# Minibinder mutations against a Streptomyces DUF6302 family protein

Target, a Streptomyces DUF6302 family protein (possibly one domain of it): MTSSVDLLPAEHAYDFDYFSVRLENHQLLHSSVAVRVFRAPLLAVPVGGRRRGGYFSASEVSIGLAIRNALAGTPGFPNTKLRRALFPDCCHVVEWGETPPDTESDVALGRFYGYSERAIAAHVHQNLSPTRPRRSHIDAFGLSRDQRGKNGRS

Starting minibinder, 65 residues: RRRRRRRYSDGQEREILLALLDAFREAERDLGEPLTRDERRQIAHQFADYFDVAVSVFEPVIFAP

Co-folded model of the target and the binder:
Amino acid sequence: MTSSVDLLPAEHAYDFDYFSVRLENHQLLHSSVAVRVFRAPLLAVPVGGRRRGGYFSASEVSIGLAIRNALAGTPGFPNTKLRRALFPDCCHVVEWGETPPDTESDVALGRFYGYSERAIAAHVHQNLSPTRPRRSHIDAFGLSRDQRGKNGRS
Amino acid sequence: RRRRRRRYSDGQEREILLALLDAFREAERDLGEPLTRDERRQIAHQFADYFDVAVSVFEPVIFAP
């Protein structure tokens, strides 16, 4: 078996809650998909509203290609492409939508990815990445025990 | 062109590393079996993007069961 990538309903994603509290347009969650790489489903959020692009990281080029191929046929993921890592300590990244601005501004990037002004301000004010949640049992990904229990345990 | 930049102190990087270990433990509890090295590496890449750190920060936990 060479492919370890499947698309599942969005509520299967471990990081569903991370996006639900940060996205400006919550309707995007309904059109999102969980990308399961091996056995870990994580959310891929389509473009829409203020969200002009998205990304999904991959540890290997082959995994990145599989993710790209899976998303390219899904509504909301235009121009899906794999950007290979330029340095050994970077990720390969599947990107879709518009090319992100070449900037280090957290505000500009947060707006490009469609995060709410409140989420962006909280990140900038605390000097922390908006990807560092602290509330769930598996908080680093923003995973929800309710989502997992509802979809994967019952 | 994206260039890695140091964003966190050594203590903060340690906290991020511990958070990843907690995520590994929770995933293993959910699955009922250990994660493979490939699974650990893939999750670590997601953490690297979430926290904007070099993937090498996570090498100690990717290759240690």

The target site combines strands (including Tyr55, Ser57, Arg83 and Val93), loops (Tyr14, Phe38, Arg39, Asp89, Arg153) and helices (Tyr18, Ile138, Phe141). All structures and binding effects are computational predictions, with no experimental measurements behind them.

Each candidate mutates the template, meaning the best design so far, and is compared with it. Mutated positions always belong to the binder, and their contact partners to the target.

## 1. Asp49Tyr

Asp49 sits in helix 2 of the starting design, which has no reliable pose from which to read contacts. The predicted effect of Asp49Tyr on binding is a large improvement, and this candidate becomes the template.

Tyr49 packs against target Tyr55, Ser57, Cys91 and Val93 and hydrogen-bonds to Arg83. Its ring probably anchors the helix by covering a surface that a short, charged aspartate suits poorly.

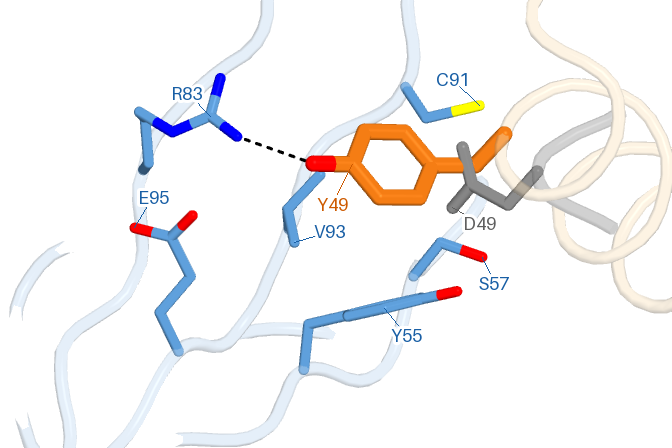
Asp49Tyr near target Tyr55, Ser57, Arg83, Cys91 and Val93, with the old side chain gray, the new one orange and target residues blue. Each close-up shows one of several predicted models, with close polar atoms joined by dashes; the discussion ignores those that don't recur across predictions.

## 2. Ala27Leu and Ala54Pro

Ala27 in helix 1 only grazes target Tyr14, while loop residue Ala54 rests on Asp89. With both mutations, binding would probably be greatly improved, so both enter the template.

Leu27 now packs on Tyr14, and Pro54 keeps the Asp89 contact. Binder Glu26 reaches target Gly142, close to the like-charged Asp146, and binder Gln46 loses a hydrogen bond to Ser57. Leucine may fill a gap and proline may stiffen the loop, but their contributions cannot be separated.

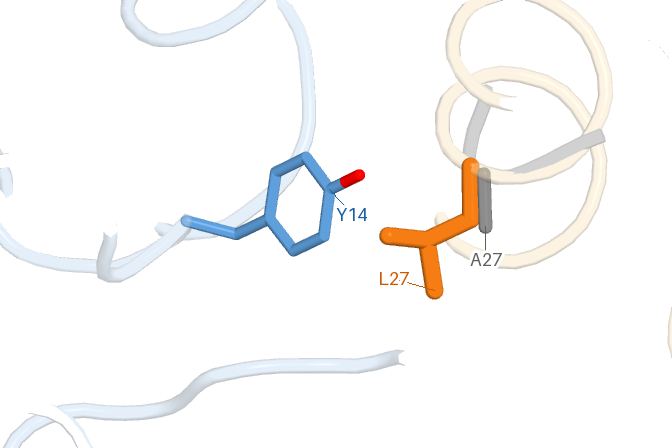
Ala27Leu beside target Tyr14.

## 3. Arg7Ala, Leu31Asp and Glu39Lys

Arg7 in the N-terminal loop forms a salt bridge with target Asp106. Leu31 in helix 1 packs on target Arg39, while Glu39 in helix 2 packs on Phe38 and Arg39 and pairs with the latter's charge. The prediction is sharply reduced binding, and the template stays.

No reliable pose remains. Lysine would put a positive charge beside target Arg39, a plausible cause, though losing the leucine packing or the other salt bridge could also contribute.

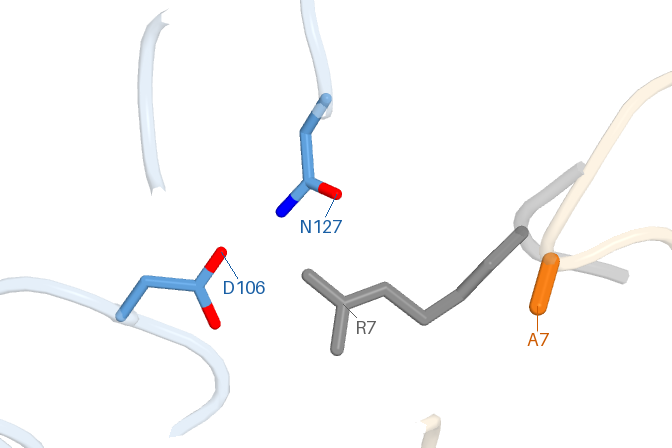
Arg7Ala near target Asp106 and Asn127, with the candidate laid onto the template's pose.

## 4. Arg1His and Glu26Asp

Terminal Arg1 has no lasting target contact. Glu26 in helix 1 touches target Gly142 and lies near Asp146. Under these mutations, modelled binding is essentially unaffected, and neither is kept.

Neither new residue holds a contact. The shorter aspartate gives up both a little packing and a charge repulsion, which may offset each other.

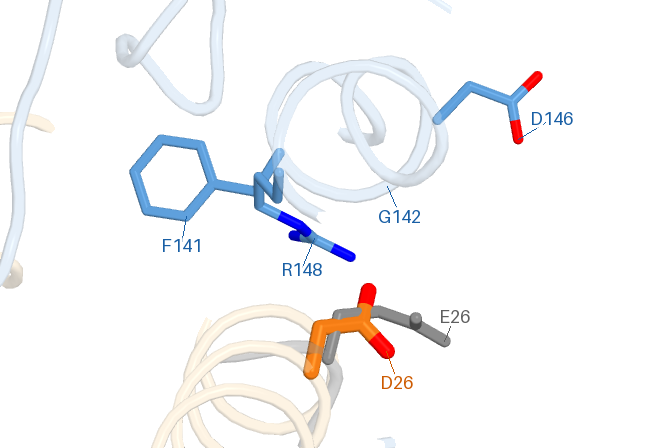
Glu26Asp near target Phe141, Gly142, Asp146 and Arg148.

## 5. Arg5His and Pro54Tyr

Loop residue Arg5 forms a salt bridge with target Glu104, and Pro54 packs on Asp89. Against the template, the computed effect on binding is a reduction, so the pair is dropped.

His5 only brushes Glu104, and binder Arg7 loses its bridge to Asp106. Tyr54 still packs on Asp89, to which binder Val55 gains a backbone hydrogen bond. Weaker charge pairing or a looser loop without proline could explain the decline.

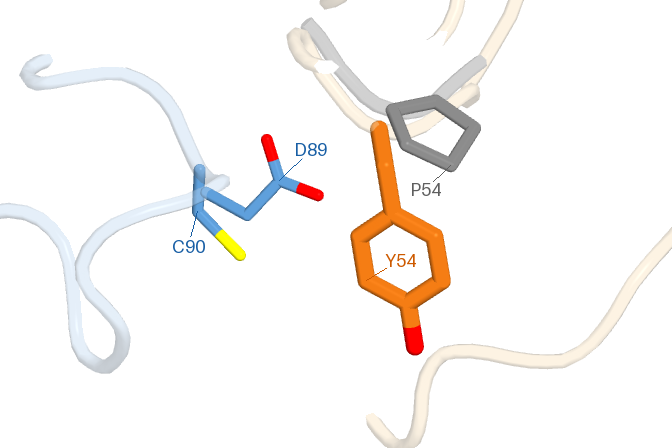
Pro54Tyr beside target Asp89 and Cys90.

## 6. Arg5Phe, Gln46Val and Val55Ile

Arg5 pairs with target Glu104. Gln46 in helix 2 packs on Leu42 and Phe56 and hydrogen-bonds with Ser57. Val55 in helix 3 packs on Asp89 and shares a backbone hydrogen bond with it. With these mutations, binding would probably be improved, and all three join the template.

Phe5 moves onto Asp89. Val46 keeps the Leu42 packing and its backbone bond to Ser57, and Ile55 retains valine's contacts. Binder Arg6 takes over from Arg7 at Asp106. The Glu104 bridge therefore looks dispensable. More nonpolar packing may help, but no single mutation can be credited.

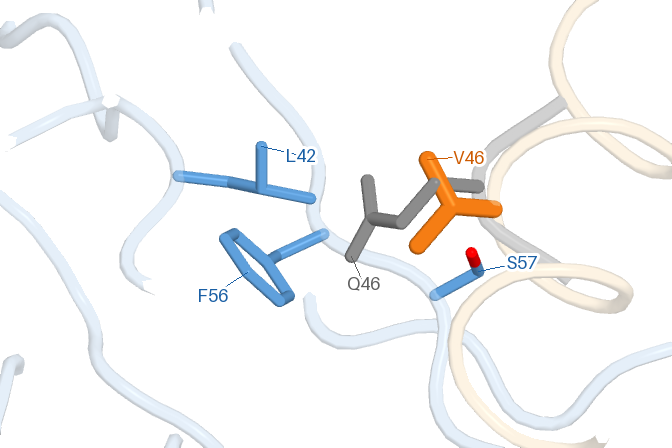
Gln46Val near target Leu42, Phe56 and Ser57.

## 7. Arg29Trp and Tyr49Ala

Arg29 in helix 1 makes no persistent contact, while Tyr49 covers target Tyr55, Ser57, Cys91 and Val93 and bonds to Arg83. The predicted call is a large loss of binding, and the template stands.

The pose shifts. Ala49 only skims Tyr55, Ser57 and Cys91, and Trp29 finds no partner. Removing the ring and its hydroxyl is the likeliest cause, consistent with candidate 1.

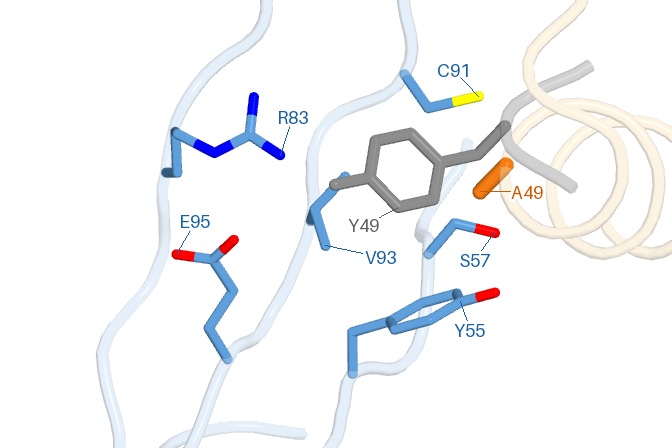
Tyr49Ala near target Tyr55, Ser57, Arg83, Cys91 and Val93.

## 8. Asp38Ala, Tyr50Asp and Asp52Gly

In helix 2, Asp38 packs on target Phe38, and Tyr50 both packs on and hydrogen-bonds to Tyr18. Loop residue Asp52 has no regular partner. Under this set, predicted binding is about the same, and the template is retained.

Ala38 still touches Phe38, Asp50 bonds to Tyr55 instead, and Gly52 remains free. Binder Ile55 gains packing on Cys90 and Cys91, while binder His45, Val46 and Tyr49 lose contacts with Ser57. These gains and losses may balance.

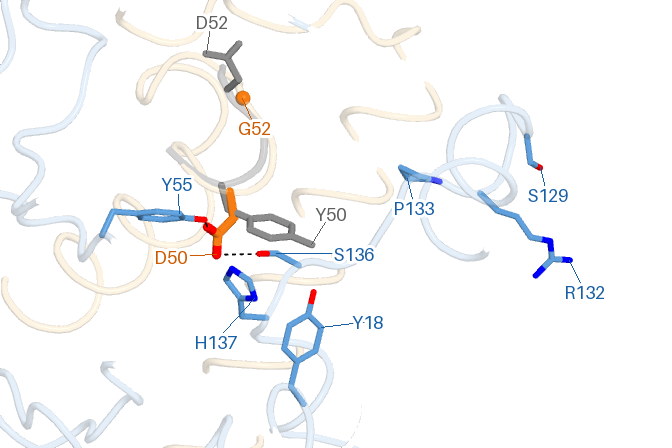
Tyr50Asp and Asp52Gly near target Tyr18, Tyr55, Arg132 and Pro133.

## 9. Asp22Leu, Thr36Ser and Tyr49His

Asp22 in helix 1 lightly touches target Ile138, as loop residue Thr36 does Arg39. Tyr49 occupies its patch beside Arg83. The modelled effect on binding is a large reduction, and none of the mutations is kept.

Leu22 packs on Ile138 and Ser36 changes little, but His49 holds only Tyr55 and Val93. The pose moves, binder Glu15 meets Arg134, and contacts with Asp106, Ala40 and Ser57 are lost. Histidine probably lacks the reach to cover the patch and bond to Arg83.

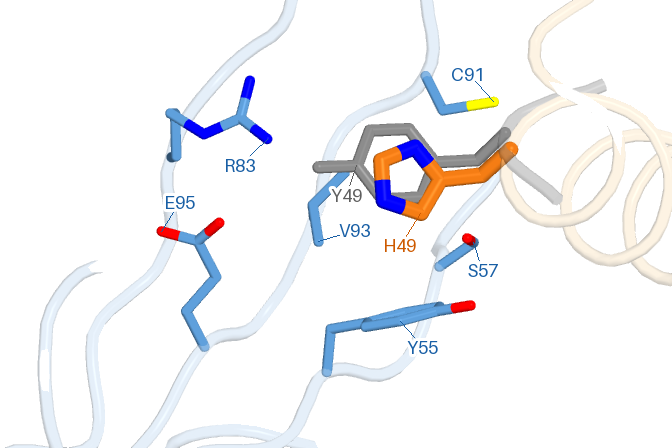
Tyr49His near target Tyr55, Ser57, Arg83, Cys91 and Val93.

## 10. Tyr8Leu and Asp30Glu

Loop residue Tyr8 has no stable contact. Asp30 in helix 1 packs on and hydrogen-bonds to target Tyr14 and forms a salt bridge with Arg153. With these mutations, binding would probably be compromised, so the template holds.

Leu8 makes no contact, and Glu30 keeps only the hydrogen bond. The pose shifts, costing contacts with Ala40 and Ser57. Since the charge is conserved, the extra side-chain length may be the problem.

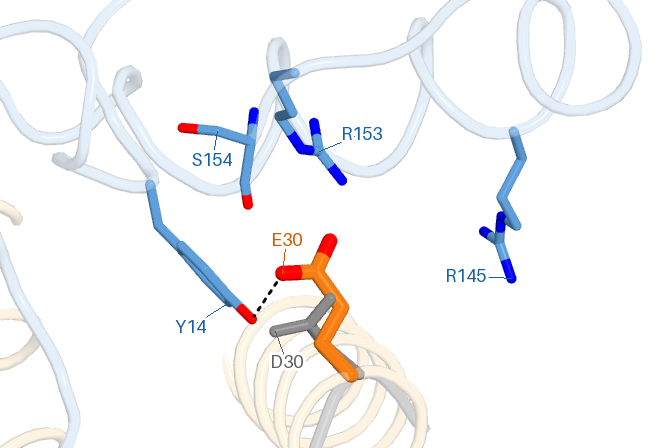
Asp30Glu near target Tyr14, Arg145 and Arg153.

## 11. Arg29Gln and Glu39Tyr

Arg29 has no steady partner, whereas Glu39 packs on target Phe38 and forms a salt bridge with target Arg39. The prediction is much weaker binding, and the pair is discarded.

The candidate has no dependable pose. As in candidate 3, losing the acid opposite Arg39 is a likely reason. However, both candidates that replace binder Arg29 fare badly, so an indirect role for it remains possible.

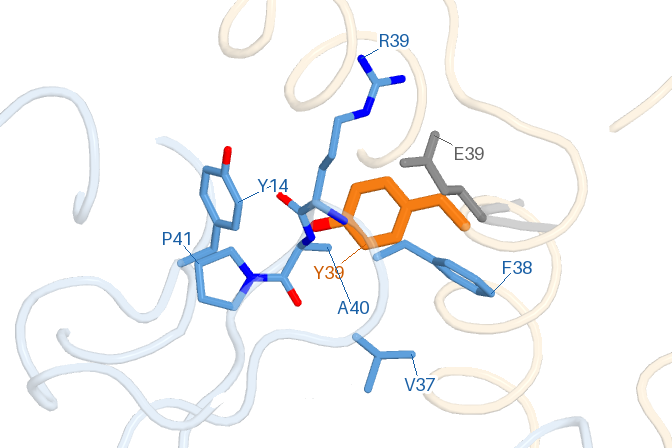
Glu39Tyr near target Phe38, Arg39 and Ala40, with the candidate laid onto the template's pose.

## 12. Glu15Ala and Leu27Val

In helix 1, Glu15 grazes target Arg135, and Leu27 packs among Tyr14, Ala40 and Phe141. Under these mutations, computed binding is largely unaffected, and the template is unchanged.

Ala15 has no contact, and Val27 keeps Tyr14 and Phe141. The pose shifts, and binder Ala19 leaves Ile138. A smaller branched side chain appears sufficient at position 27, provided it reaches those aromatic rings.

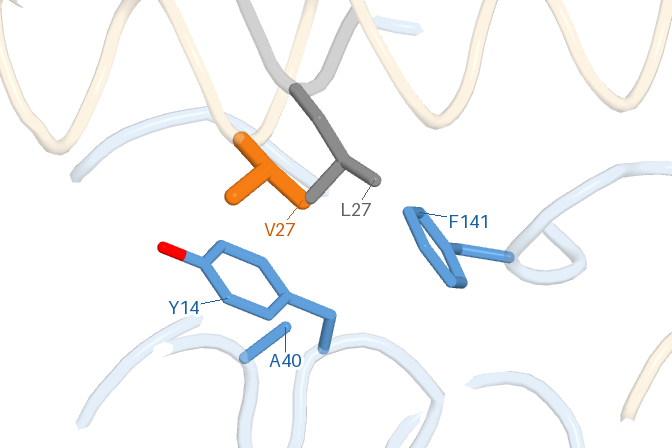
Leu27Val among target Tyr14, Ala40 and Phe141.

## 13. Asp30Gln, Thr36Asp and Gln42Asp

Asp30 engages target Tyr14 and Arg153, and Thr36 brushes Arg39. Gln42 in helix 2 packs on Val37 and Phe38 and hydrogen-bonds to Ser59 and the Ser57 backbone. The predicted effect on binding is a steep reduction, so the set is dropped.

Gln30 retains only packing on Tyr14, and Asp36 still just grazes Arg39. Asp42 keeps its packing and Ser59 bonds but loses Ser57, while binder Leu27 leaves Ala40. Lost polar contacts at positions 30 and 42 could both be responsible.

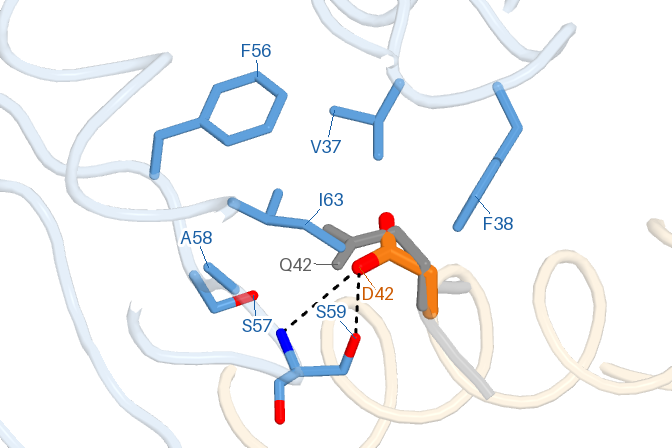
Gln42Asp near target Val37, Phe38, Ser57 and Ser59.

## 14. Ala19Arg

Ala19 in helix 1 packs on target Ile138. With Ala19Arg, binding would probably be little changed, and alanine stays.

Arg19 also packs on Ile138 and gains no salt bridge. The position seems to have room for a long side chain without rewarding it.

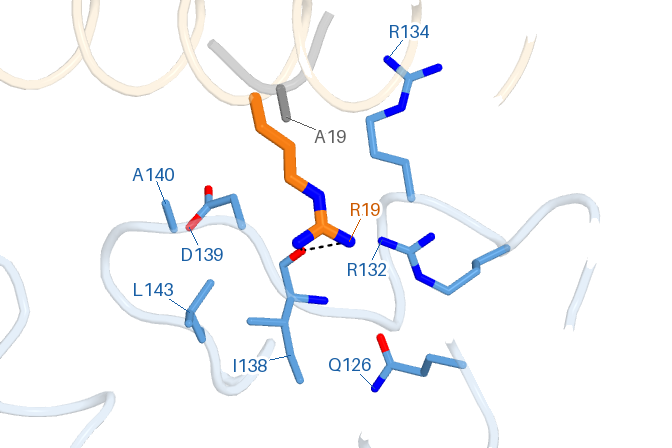
Ala19Arg near target Arg134, Ile138 and Asp139.

## 15. Tyr50Asp

Tyr50, mutated alone here, packs on and hydrogen-bonds to target Tyr18. The predicted call is no appreciable change in binding, and the template keeps tyrosine.

The pose shifts and Asp50 bonds to target Tyr55, as in candidate 8. The new bond may compensate for the old contacts, so this ring appears replaceable.

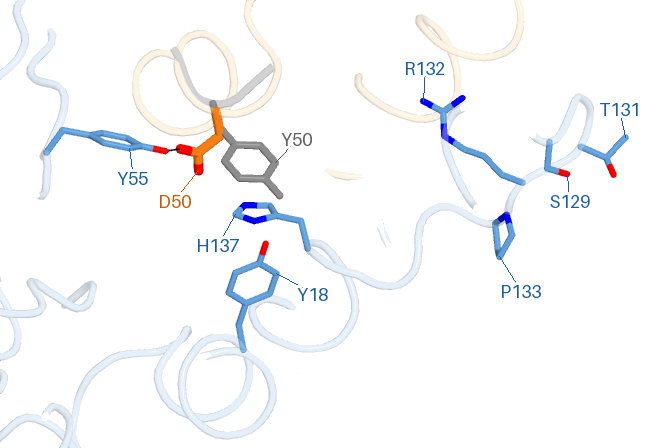
Tyr50Asp near target Tyr18 and Tyr55.

## 16. Arg3His

Arg3 in the N-terminal loop packs on target Phe87. Under Arg3His, modelled binding is about the same, and the mutation is not adopted.

His3 preserves that packing, suggesting that arginine's charge matters little here. Binder Arg2, Ser9 and Asp30 gain contacts with target Glu104, Pro130 and Arg145, respectively, and why these bring no benefit is unclear.

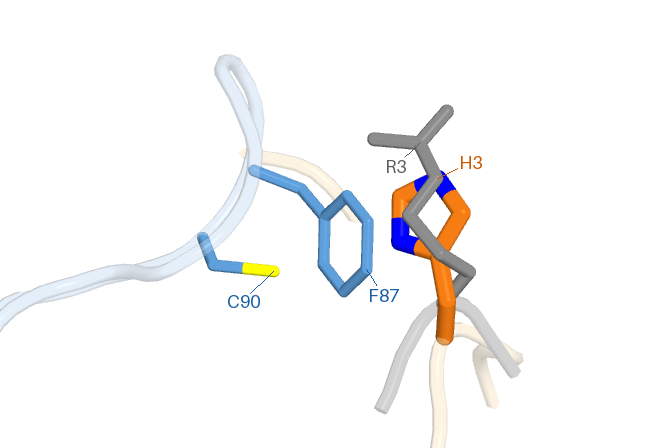
Arg3His near target Phe87 and Cys90.

## The best design and what the target favors

Candidate 6 is the best overall, carrying Arg5Phe, Ala27Leu, Gln46Val, Asp49Tyr, Ala54Pro and Val55Ile. It has a confidently modelled interface and far better predicted binding than the start.

Final sequence: RRRRFRRYSDGQEREILLALLDAFRELERDLGEPLTRDERRQIAHVFAYYFDVPISVFEPVIFAP

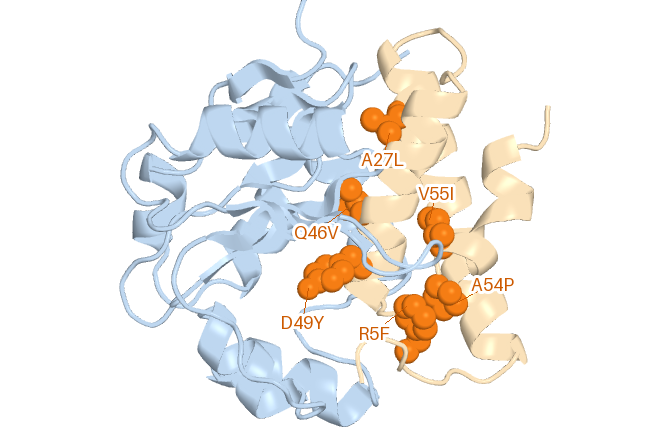
The final complex, with the target pale blue, the binder pale orange and side chains that differ from the start as orange spheres.

The predictions most clearly favor tyrosine at binder position 49, covering target Tyr55, Ser57, Cys91 and Val93 and bonding to Arg83. They also favor leucine or valine at 27, against target Tyr14 and Phe141.

Evidence from combined mutations supports keeping binder Asp30 opposite target Arg153, Glu39 opposite target Arg39, and Gln42 along target Ser57 and Ser59. Binder Val46 on target Leu42, and Phe5, Pro54 and Ile55 around target Asp89, belong to favorable sets but are not tested individually. Binder positions 3, 19 and 50 tolerate the replacements tried.

The predictions argue against smaller side chains at 49, longer ones at 30, and giving up the acid at 39.